# Mutating a minibinder against a carboxymuconolactone decarboxylase family protein

The target is a carboxymuconolactone decarboxylase family protein from Sphingobacteriaceae.

Target sequence: MIMKKQKYIIAKYDRGKAILEQLTGVAEKDPKTGYAAFAPTIELFLKEHLFADIFERDILTYAERELVTVSVLASIGGVQPMLKSHLAICLNVGLSEEQLQQFIIIIKSTVGKKEAIVAQKIFDEVLANRK

Starting binder sequence: MSSEFEFILEIFLKFDKKVVRFRKKNGGSPKSVREFLKKEVSKQVKNPTNRQFLFEMIDYMFSF

A model of the two together, with the target as the first chain:
């Protein structure tokens, strides 16, 4: 039963991905006109994703939840104790130091230098506390 | 990472830009930011199951 449901969900996402690539004209990591590329993509994903959400309790693993969490907390700023707690939880749920270092690199490129510097400082504190 | 993860992350990154603007204008505590995020989810996510899941994620993010 679980395997059949996973195959169905994957096929749905594959159809949505094909529609996305058809509408955008390529899997452009489109840096040009963000809102035009994002608007059609977001609406298509929302429609396709609604069906998959019938299985809500297993939508994200703990590691995936933590990556979303630290991405949000690092991006909004001003919540450094919470970011610290969640970076520690990231390690506890199986994310590696290398993966979290890559996360900070992604924060720098997508959010900003200041946010990445803060995230790096907090991550260094987390690592120091665990040694 | 799953495609659900990428989709949910993109939604929250969109909301994060609105949160930054909200905090610049209003000065926001973590409590007020949490309430603003839930308001944005209510506006843009119509499916009740998806809405409840994102509310739970927001509450979890700000629990520590």
């Amino acid at each position: 039963m679980i395997m059949k449901k996973q195959k169905y969900i994957i096929a749905k996402y594959d159809r949505g991905k094909a529609i996305l690539e058809q509408l955008t004209g390529v899997a452009e990591k489109d840096p040009k006109t963000g809102y035009a590329a994002f608007a059609p993509t977001i609406e298509l994903f929302l429609k396709e994703h609604l069906f998959a959400d019938i299985f809500e309790r297993d939508i994200l693993t703990y590691a995936e939840r933590e990556l979303v969490t630290v991405s949000v907390l690092a991006s909004i700023g001003g919540v450094q104790p919470m970011l610290k707690s969640h970076l520690a939880i990231c390690l506890n749920v199986g994310l590696s130091e290398e993966q979290l270092q890559q996360f900070i690199i992604i924060i720098k490129s997508t959010v900003g230098k200041k946010e990445a510097i803060v995230a790096q400082k907090i991550f260094d504190e987390v690592l120091a506390n665990r040694k | 990472m799953s495609s659900e993860f990428e989709f949910i992350l993109e939604i929250f990154l969109k909301f994060d830009k609105k949160v930054v603007r909200f905090r610049k204008k209003n000065g926001g505590s973590p409590k007020s930011v949490r309430e603003f995020l839930k308001k944005e989810v209510s506006k843009q996510v119509k499916n009740p199951t998806n809405r409840q899941f994102l509310f739970e994620m927001i509450d979890y993010m700000f629990s520590f």

All structures and binding effects described here are predicted rather than measured.

## 1. Glu4Asp, Phe53Ser and Phe64Asp

Would these binder mutations mature affinity?

No, predicted affinity erodes sharply. In the parent sequence, Glu4 touches target Ile59, Phe53 lies against target Ile59, Leu60 and Arg65, and Phe64 meets target His86 and Ile89. The variant cannot be placed reliably. Small polar side chains probably cover these largely hydrophobic patches poorly.

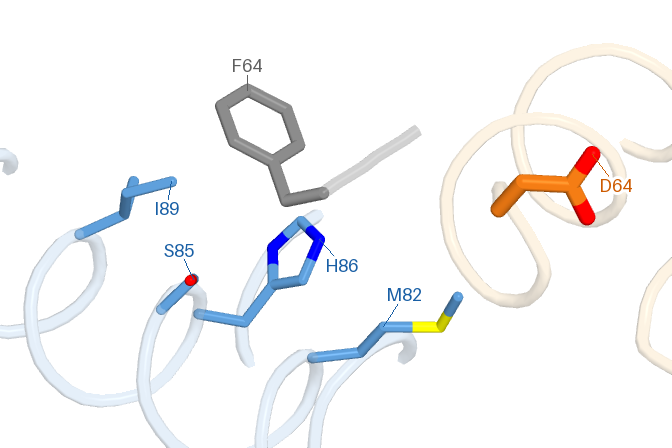
Phe64Asp overlaid on the parent pose near target His86 and Ile89, with the old side chain gray, the new one orange and target residues blue. Only one of the repeated predictions is pictured each time, with dashes for its possible hydrogen bonds; a bond that most other predictions lack is treated as absent in the text.

## 2. Val20Ala and Phe53Ala

Does this pair damage the interface?

Yes, predicted binding suffers greatly, leaving no dependable pose. Binder Val20 originally contacts target Ile76. Both variants so far remove the ring of binder Phe53, which suggests that it matters, although neither isolates it.

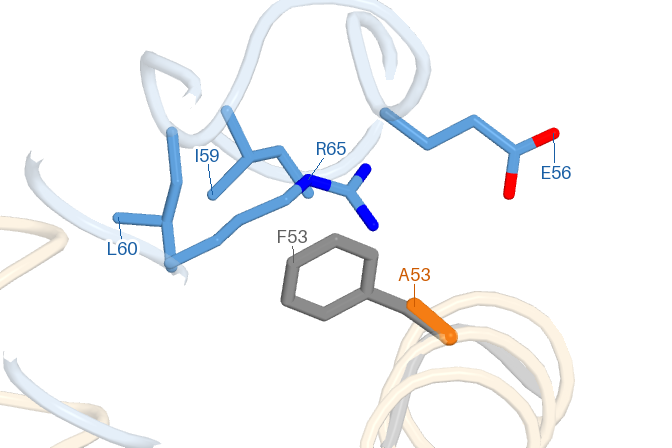
Phe53Ala overlaid on the parent pose near target Ile59, Leu60 and Arg65.

## 3. Ser2Gly, Arg23Asn and Tyr60His

How would you characterise their effect on binding?

It is very unfavourable in the prediction, and the pose becomes uncertain. All three original residues make hydrogen bonds: Ser2 to target Glu64, Arg23 to the backbone of target Ile76 and Gly77, and Tyr60 to target Glu66. Shorter replacements may not reach these partners.

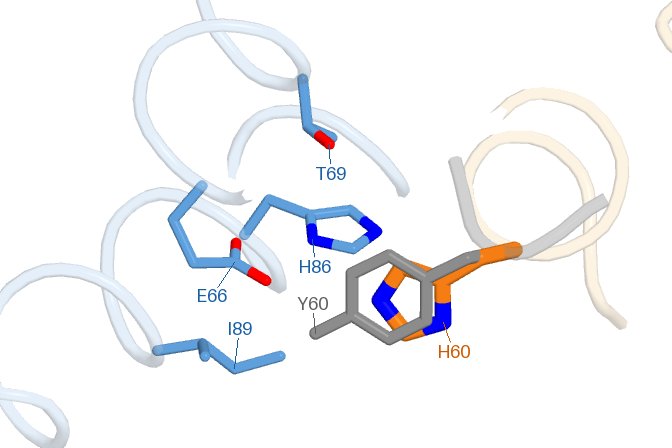
Tyr60His overlaid on the parent pose near target Glu66 and His86.

## 4. Met1Phe, Val19Tyr and Tyr60Met

Do these mutations leave binding intact?

No, they impair predicted binding. In the parent sequence, Met1 touches target Glu64 and Leu67, Val19 touches target Ile76, and Tyr60 rests against target Glu66 and His86. Losing that tyrosine's ring and hydroxyl is one possible cause, but no trustworthy pose is available to check.

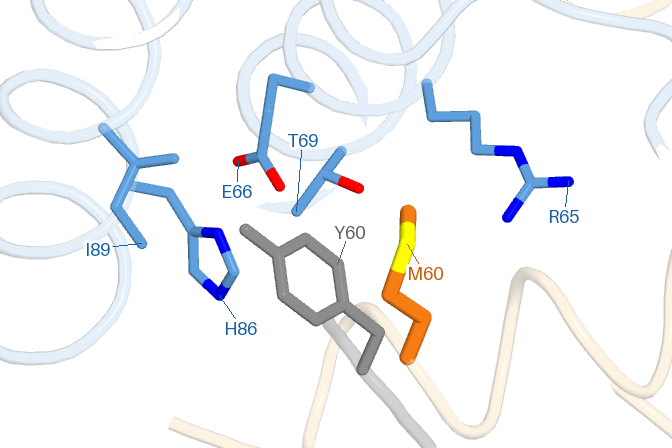
Tyr60Met beside target Glu66, Thr69 and His86.

## 5. Ser2Arg, Phe5Leu and Phe62Met

Should this combination be avoided?

Yes, predicted binding drops steeply, with no clear placement. Besides replacing Ser2, the variant removes two binder rings: Phe5, against target Glu64, Leu67 and Val68, and Phe62, against target Leu73, Ile76 and Met82. Their replacements are still hydrophobic, so shape may matter too.

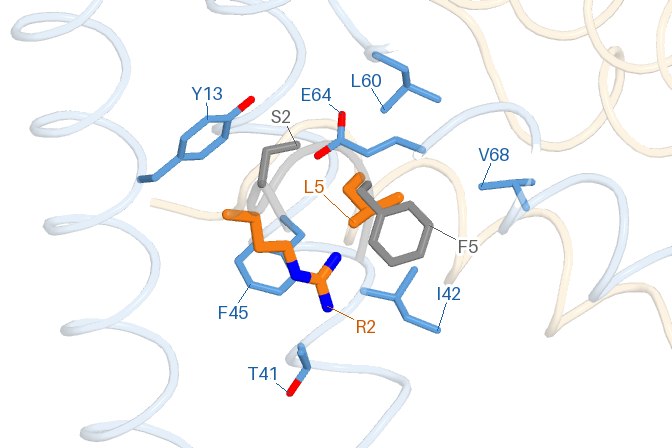
Phe5Leu and Ser2Arg overlaid on the parent pose, with target Leu60, Glu64 and Val68.

## 6. Ser2Val, Phe7Trp and Thr49Val

Would these count as affinity-maturing changes?

No, predicted affinity stays about flat, and the parent sequence is kept. Binder Val2 loses serine's hydrogen bonds to target Glu64, and neighbouring Met1 loses its contacts, suggesting that this tip is dispensable. Binder positions 7 and 49 make no lasting target contact before or after.

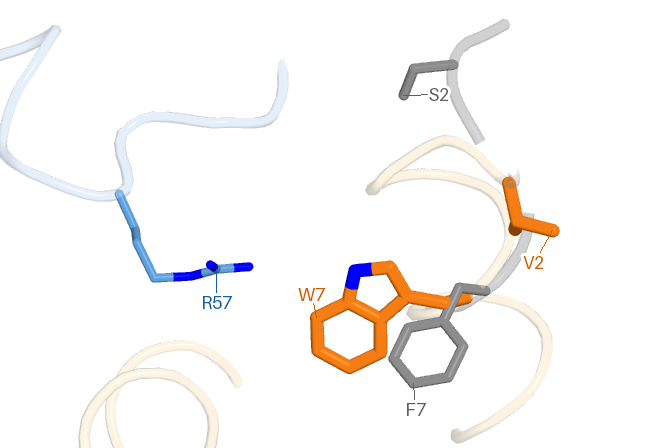
Ser2Val and Phe7Trp with target Arg57, the parent overlaid on the new pose.

## 7. Tyr60Asn

Can you tell whether Tyr60Asn harms the interface?

Yes, binding is predicted to suffer, and the variant has no reliable pose. Asparagine can form hydrogen bonds, but it is probably too small to reach target Glu66 while also covering target His86, as tyrosine does.

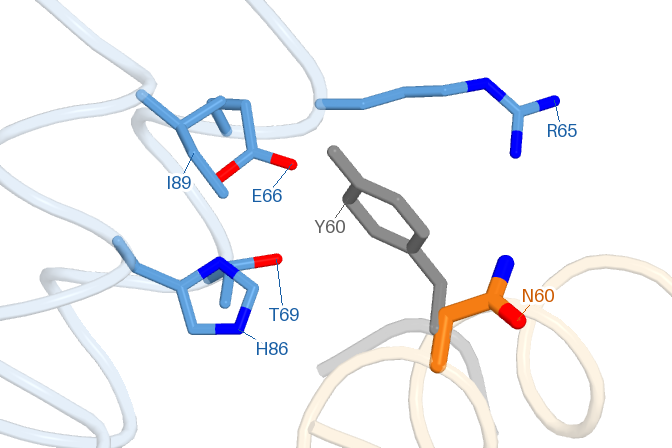
Tyr60Asn beside target Glu66, His86 and Ile89.

## 8. Val19Thr

What effect does Val19Thr have on binding?

A favourable one: predicted binding improves, and this variant becomes the parent sequence. Threonine, in the binder's first helix, keeps valine's contact with target Ile76. Binder Arg23 gains packing against target Gly77, while binder Asp16 loosens from target Ser75. A similarly shaped but more polar residue may suit this spot, though the contacts do not clearly explain the gain.

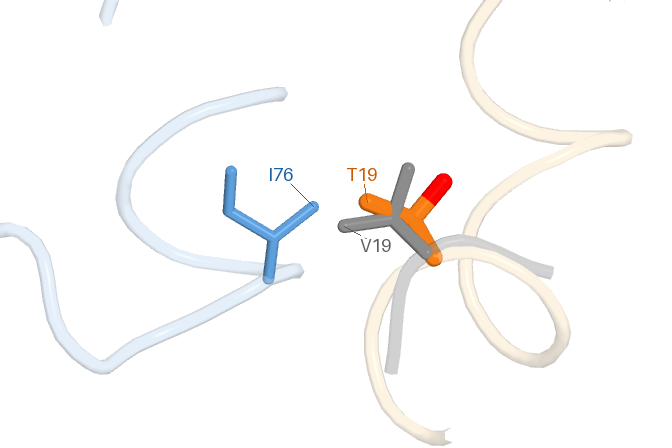
Val19Thr beside target Ile76, the parent overlaid on the new pose.

## 9. Met57Leu and Tyr60Trp

Does binding stay intact with these third-helix mutations?

No, modelled binding weakens. Binder Trp60 keeps the hydrogen bond to target Glu66, adds a backbone hydrogen bond with target His86, and reaches target Leu50 and Ile89. However, binder Leu57 lacks methionine's contact with target Leu60, and binder Leu9, Phe53 and Phe64 also lose contacts. Branched leucine may disturb the packing more than tryptophan extends it.

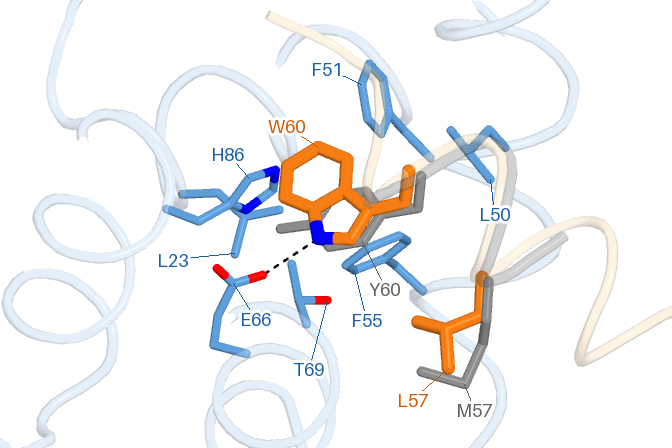
Tyr60Trp and Met57Leu with target Leu50, Phe55, Glu66 and His86.

## 10. Arg23Lys

Is Arg23Lys one to avoid?

Yes, predicted binding drops. Lysine keeps the hydrogen bond to the backbone of target Gly77, but loses the one to target Ile76 and the packing against target Gly77 and Gly78. Charge is unchanged, so arginine's broad, hydrogen-bond-donating guanidinium group probably fits this backbone better.

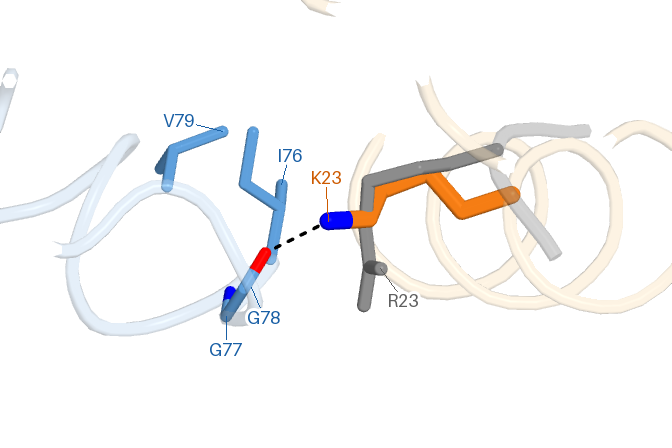
Arg23Lys beside target Ile76, Gly77 and Gly78.

## 11. Phe5Tyr

Would Phe5Tyr mature affinity?

No, it severely erodes computed affinity, and no convincing pose remains. Binder Phe5, early in the first helix, nestles against target Glu64, Leu67 and Val68. The added hydroxyl may crowd this site or become buried without a partner.

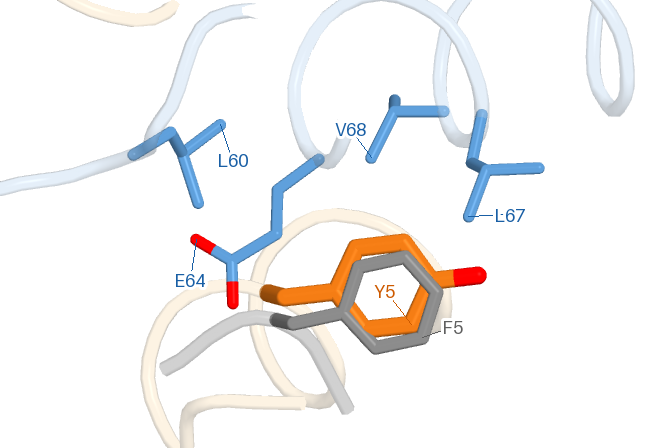
Phe5Tyr beside target Glu64, Leu67 and Val68.

## 12. Glu6Phe, Leu13Met and Asp16Ala

Do these first-helix mutations damage the interface?

No, they are predicted to benefit binding, and all three join the parent sequence. Binder Leu13 only grazes target Ser75, whereas Met13 settles against target Ser71. Binder Ala16 brushes target Ser75 and Ile76, position 6 makes no stable contact either way, and binder Phe53 loses target Arg65. Methionine's reach or the removal of a charge near hydrophobic surface could help, but neither is isolated.

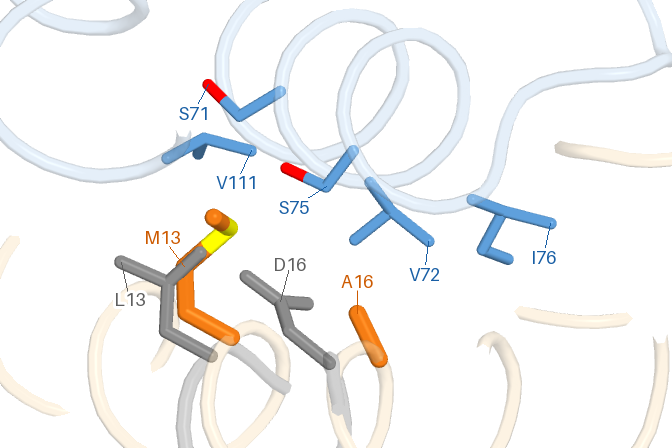
Leu13Met and Asp16Ala near target Ser71, Ser75 and Ile76, the parent overlaid on the new pose.

## 13. Phe5Leu and Ala16Leu

How would you describe this pair's effect?

It is strongly unfavourable for predicted binding, and the pose is unresolved. Every replacement of binder Phe5 has accompanied a large loss, suggesting a close fit against target Leu67 and Val68. Binder Leu16 might also crowd target Ser75 and Ile76, which alanine only skims.

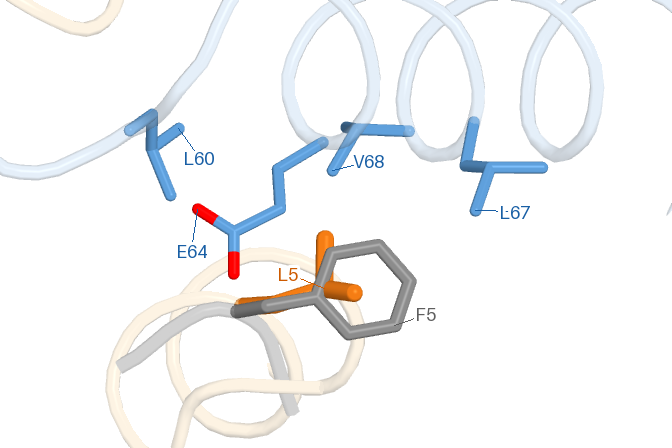
Phe5Leu overlaid on the parent pose near target Leu67 and Val68.

## 14. Ser32Glu and Tyr60Trp

Do these mutations preserve binding?

Yes, and they are predicted to improve it, so both are carried forward. Binder position 32, in the second helix, has no persistent target contact before or after. Binder Trp60 retains tyrosine's interactions with target Glu66 and His86, adding contact with target Ile89 and a backbone hydrogen bond with His86. The larger ring plausibly helps. That points to Met57Leu as the liability in variant 9, although the parent sequences differ.

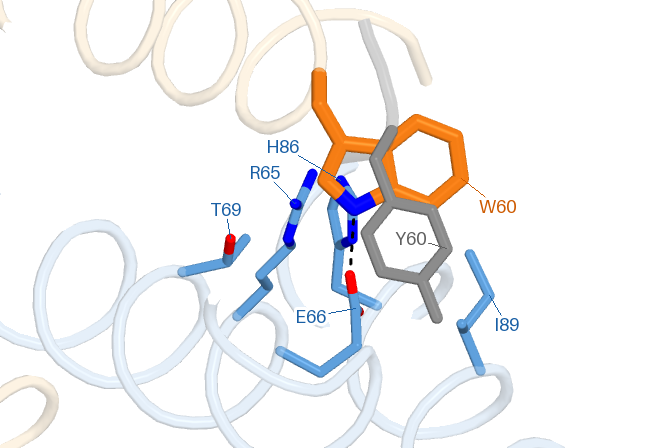
Tyr60Trp beside target Glu66, His86 and Ile89.

## 15. Met1Leu, Phe12Ala and Val20Ala

Should these substitutions be avoided?

Together, yes: predicted binding falls sharply, and the binder shifts. Its Ala12 keeps target Val68 but loses Val72, position 20 moves from target Ile76 to Ser75, and position 1 moves to target Gln99 and Gln102. Target Glu64 loses binder Ser2 and Phe5 and now sits near the like-charged binder Glu4. Removing the bulky Phe12 may be what unseats the helix.

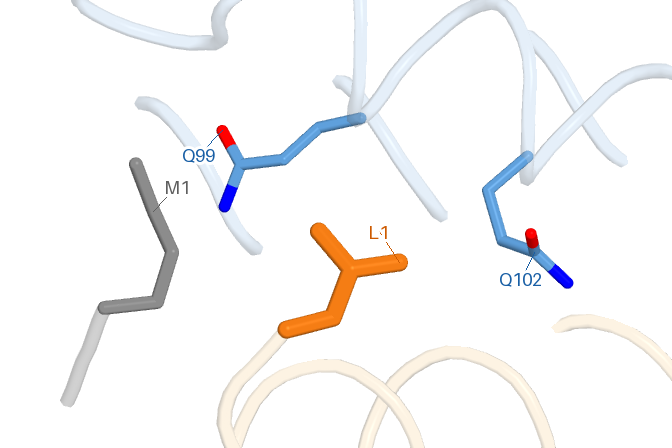
Met1Leu near target Gln99 and Gln102, the parent overlaid on the new pose.

## 16. Lys17Arg, Val20Ala and Val33Leu

Would this set be considered affinity-maturing?

Yes, predicted affinity rises, and all three are kept. Binder Ala20 still contacts target Ile76, while binder Leu33 extends a faint contact with Ile76 to target Gly77 and Val79. Binder position 17 remains without a steady partner. Elsewhere, binder Ala16 gains target Val72, binder Arg23 regains its hydrogen bond to target Ile76 and its packing against Gly77, and binder Phe62 loses target Leu73. Redistributing bulk may let the first helix sit closer. Val20Ala alone therefore seems unlikely to explain the losses in variants 2 and 15.

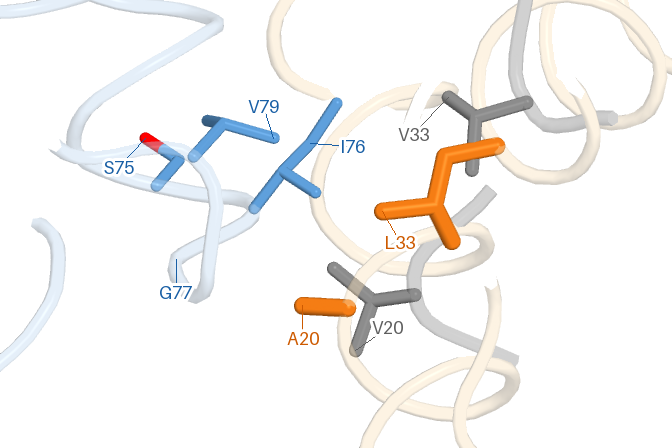
Val20Ala and Val33Leu beside target Ile76, Gly77 and Val79.

## What this target wants from a binder

Variant 16 is the best overall, with far better predicted binding than the start. It carries Glu6Phe, Leu13Met, Asp16Ala, Lys17Arg, Val19Thr, Val20Ala, Ser32Glu, Val33Leu and Tyr60Trp.

Final sequence: MSSEFFFILEIFMKFARKTARFRKKNGGSPKELREFLKKEVSKQVKNPTNRQFLFEMIDWMFSF

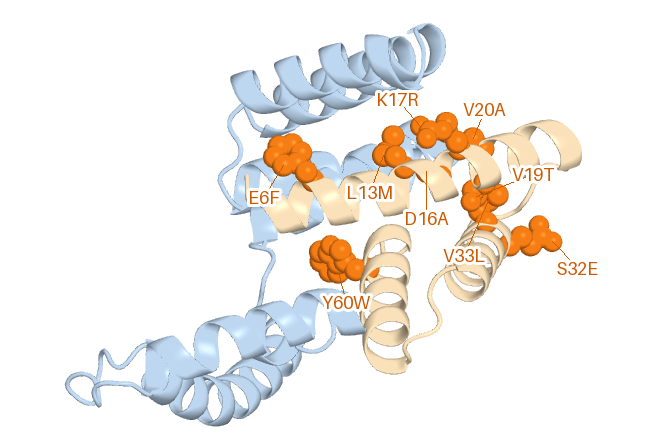
The final complex, with the target pale blue, the binder pale orange and side chains that differ from the start as orange spheres.

The predictions favour a hydrophobic face over the target helix bearing Leu67, Val68 and Val72, supplied by binder Phe5, Phe12, Met57 and Met61, with binder Phe53 and Phe64 covering nearby patches. Binder position 23 prefers arginine, bonded to the target backbone at Ile76 and Gly77. Binder position 60 prefers a large aromatic hydrogen-bond donor spanning target Glu66 and His86.

Along target Ser71 to Ile76, the predictions favour binder Met13 and the small Ala16, Thr19 and Ala20, though only Thr19 is tested alone.

They disfavour even the conservative Phe5Tyr and Arg23Lys, as well as smaller residues at binder position 60. On evidence from combined mutations only, they also argue against Met57Leu and against stripping the rings from binder Phe12 or Phe53.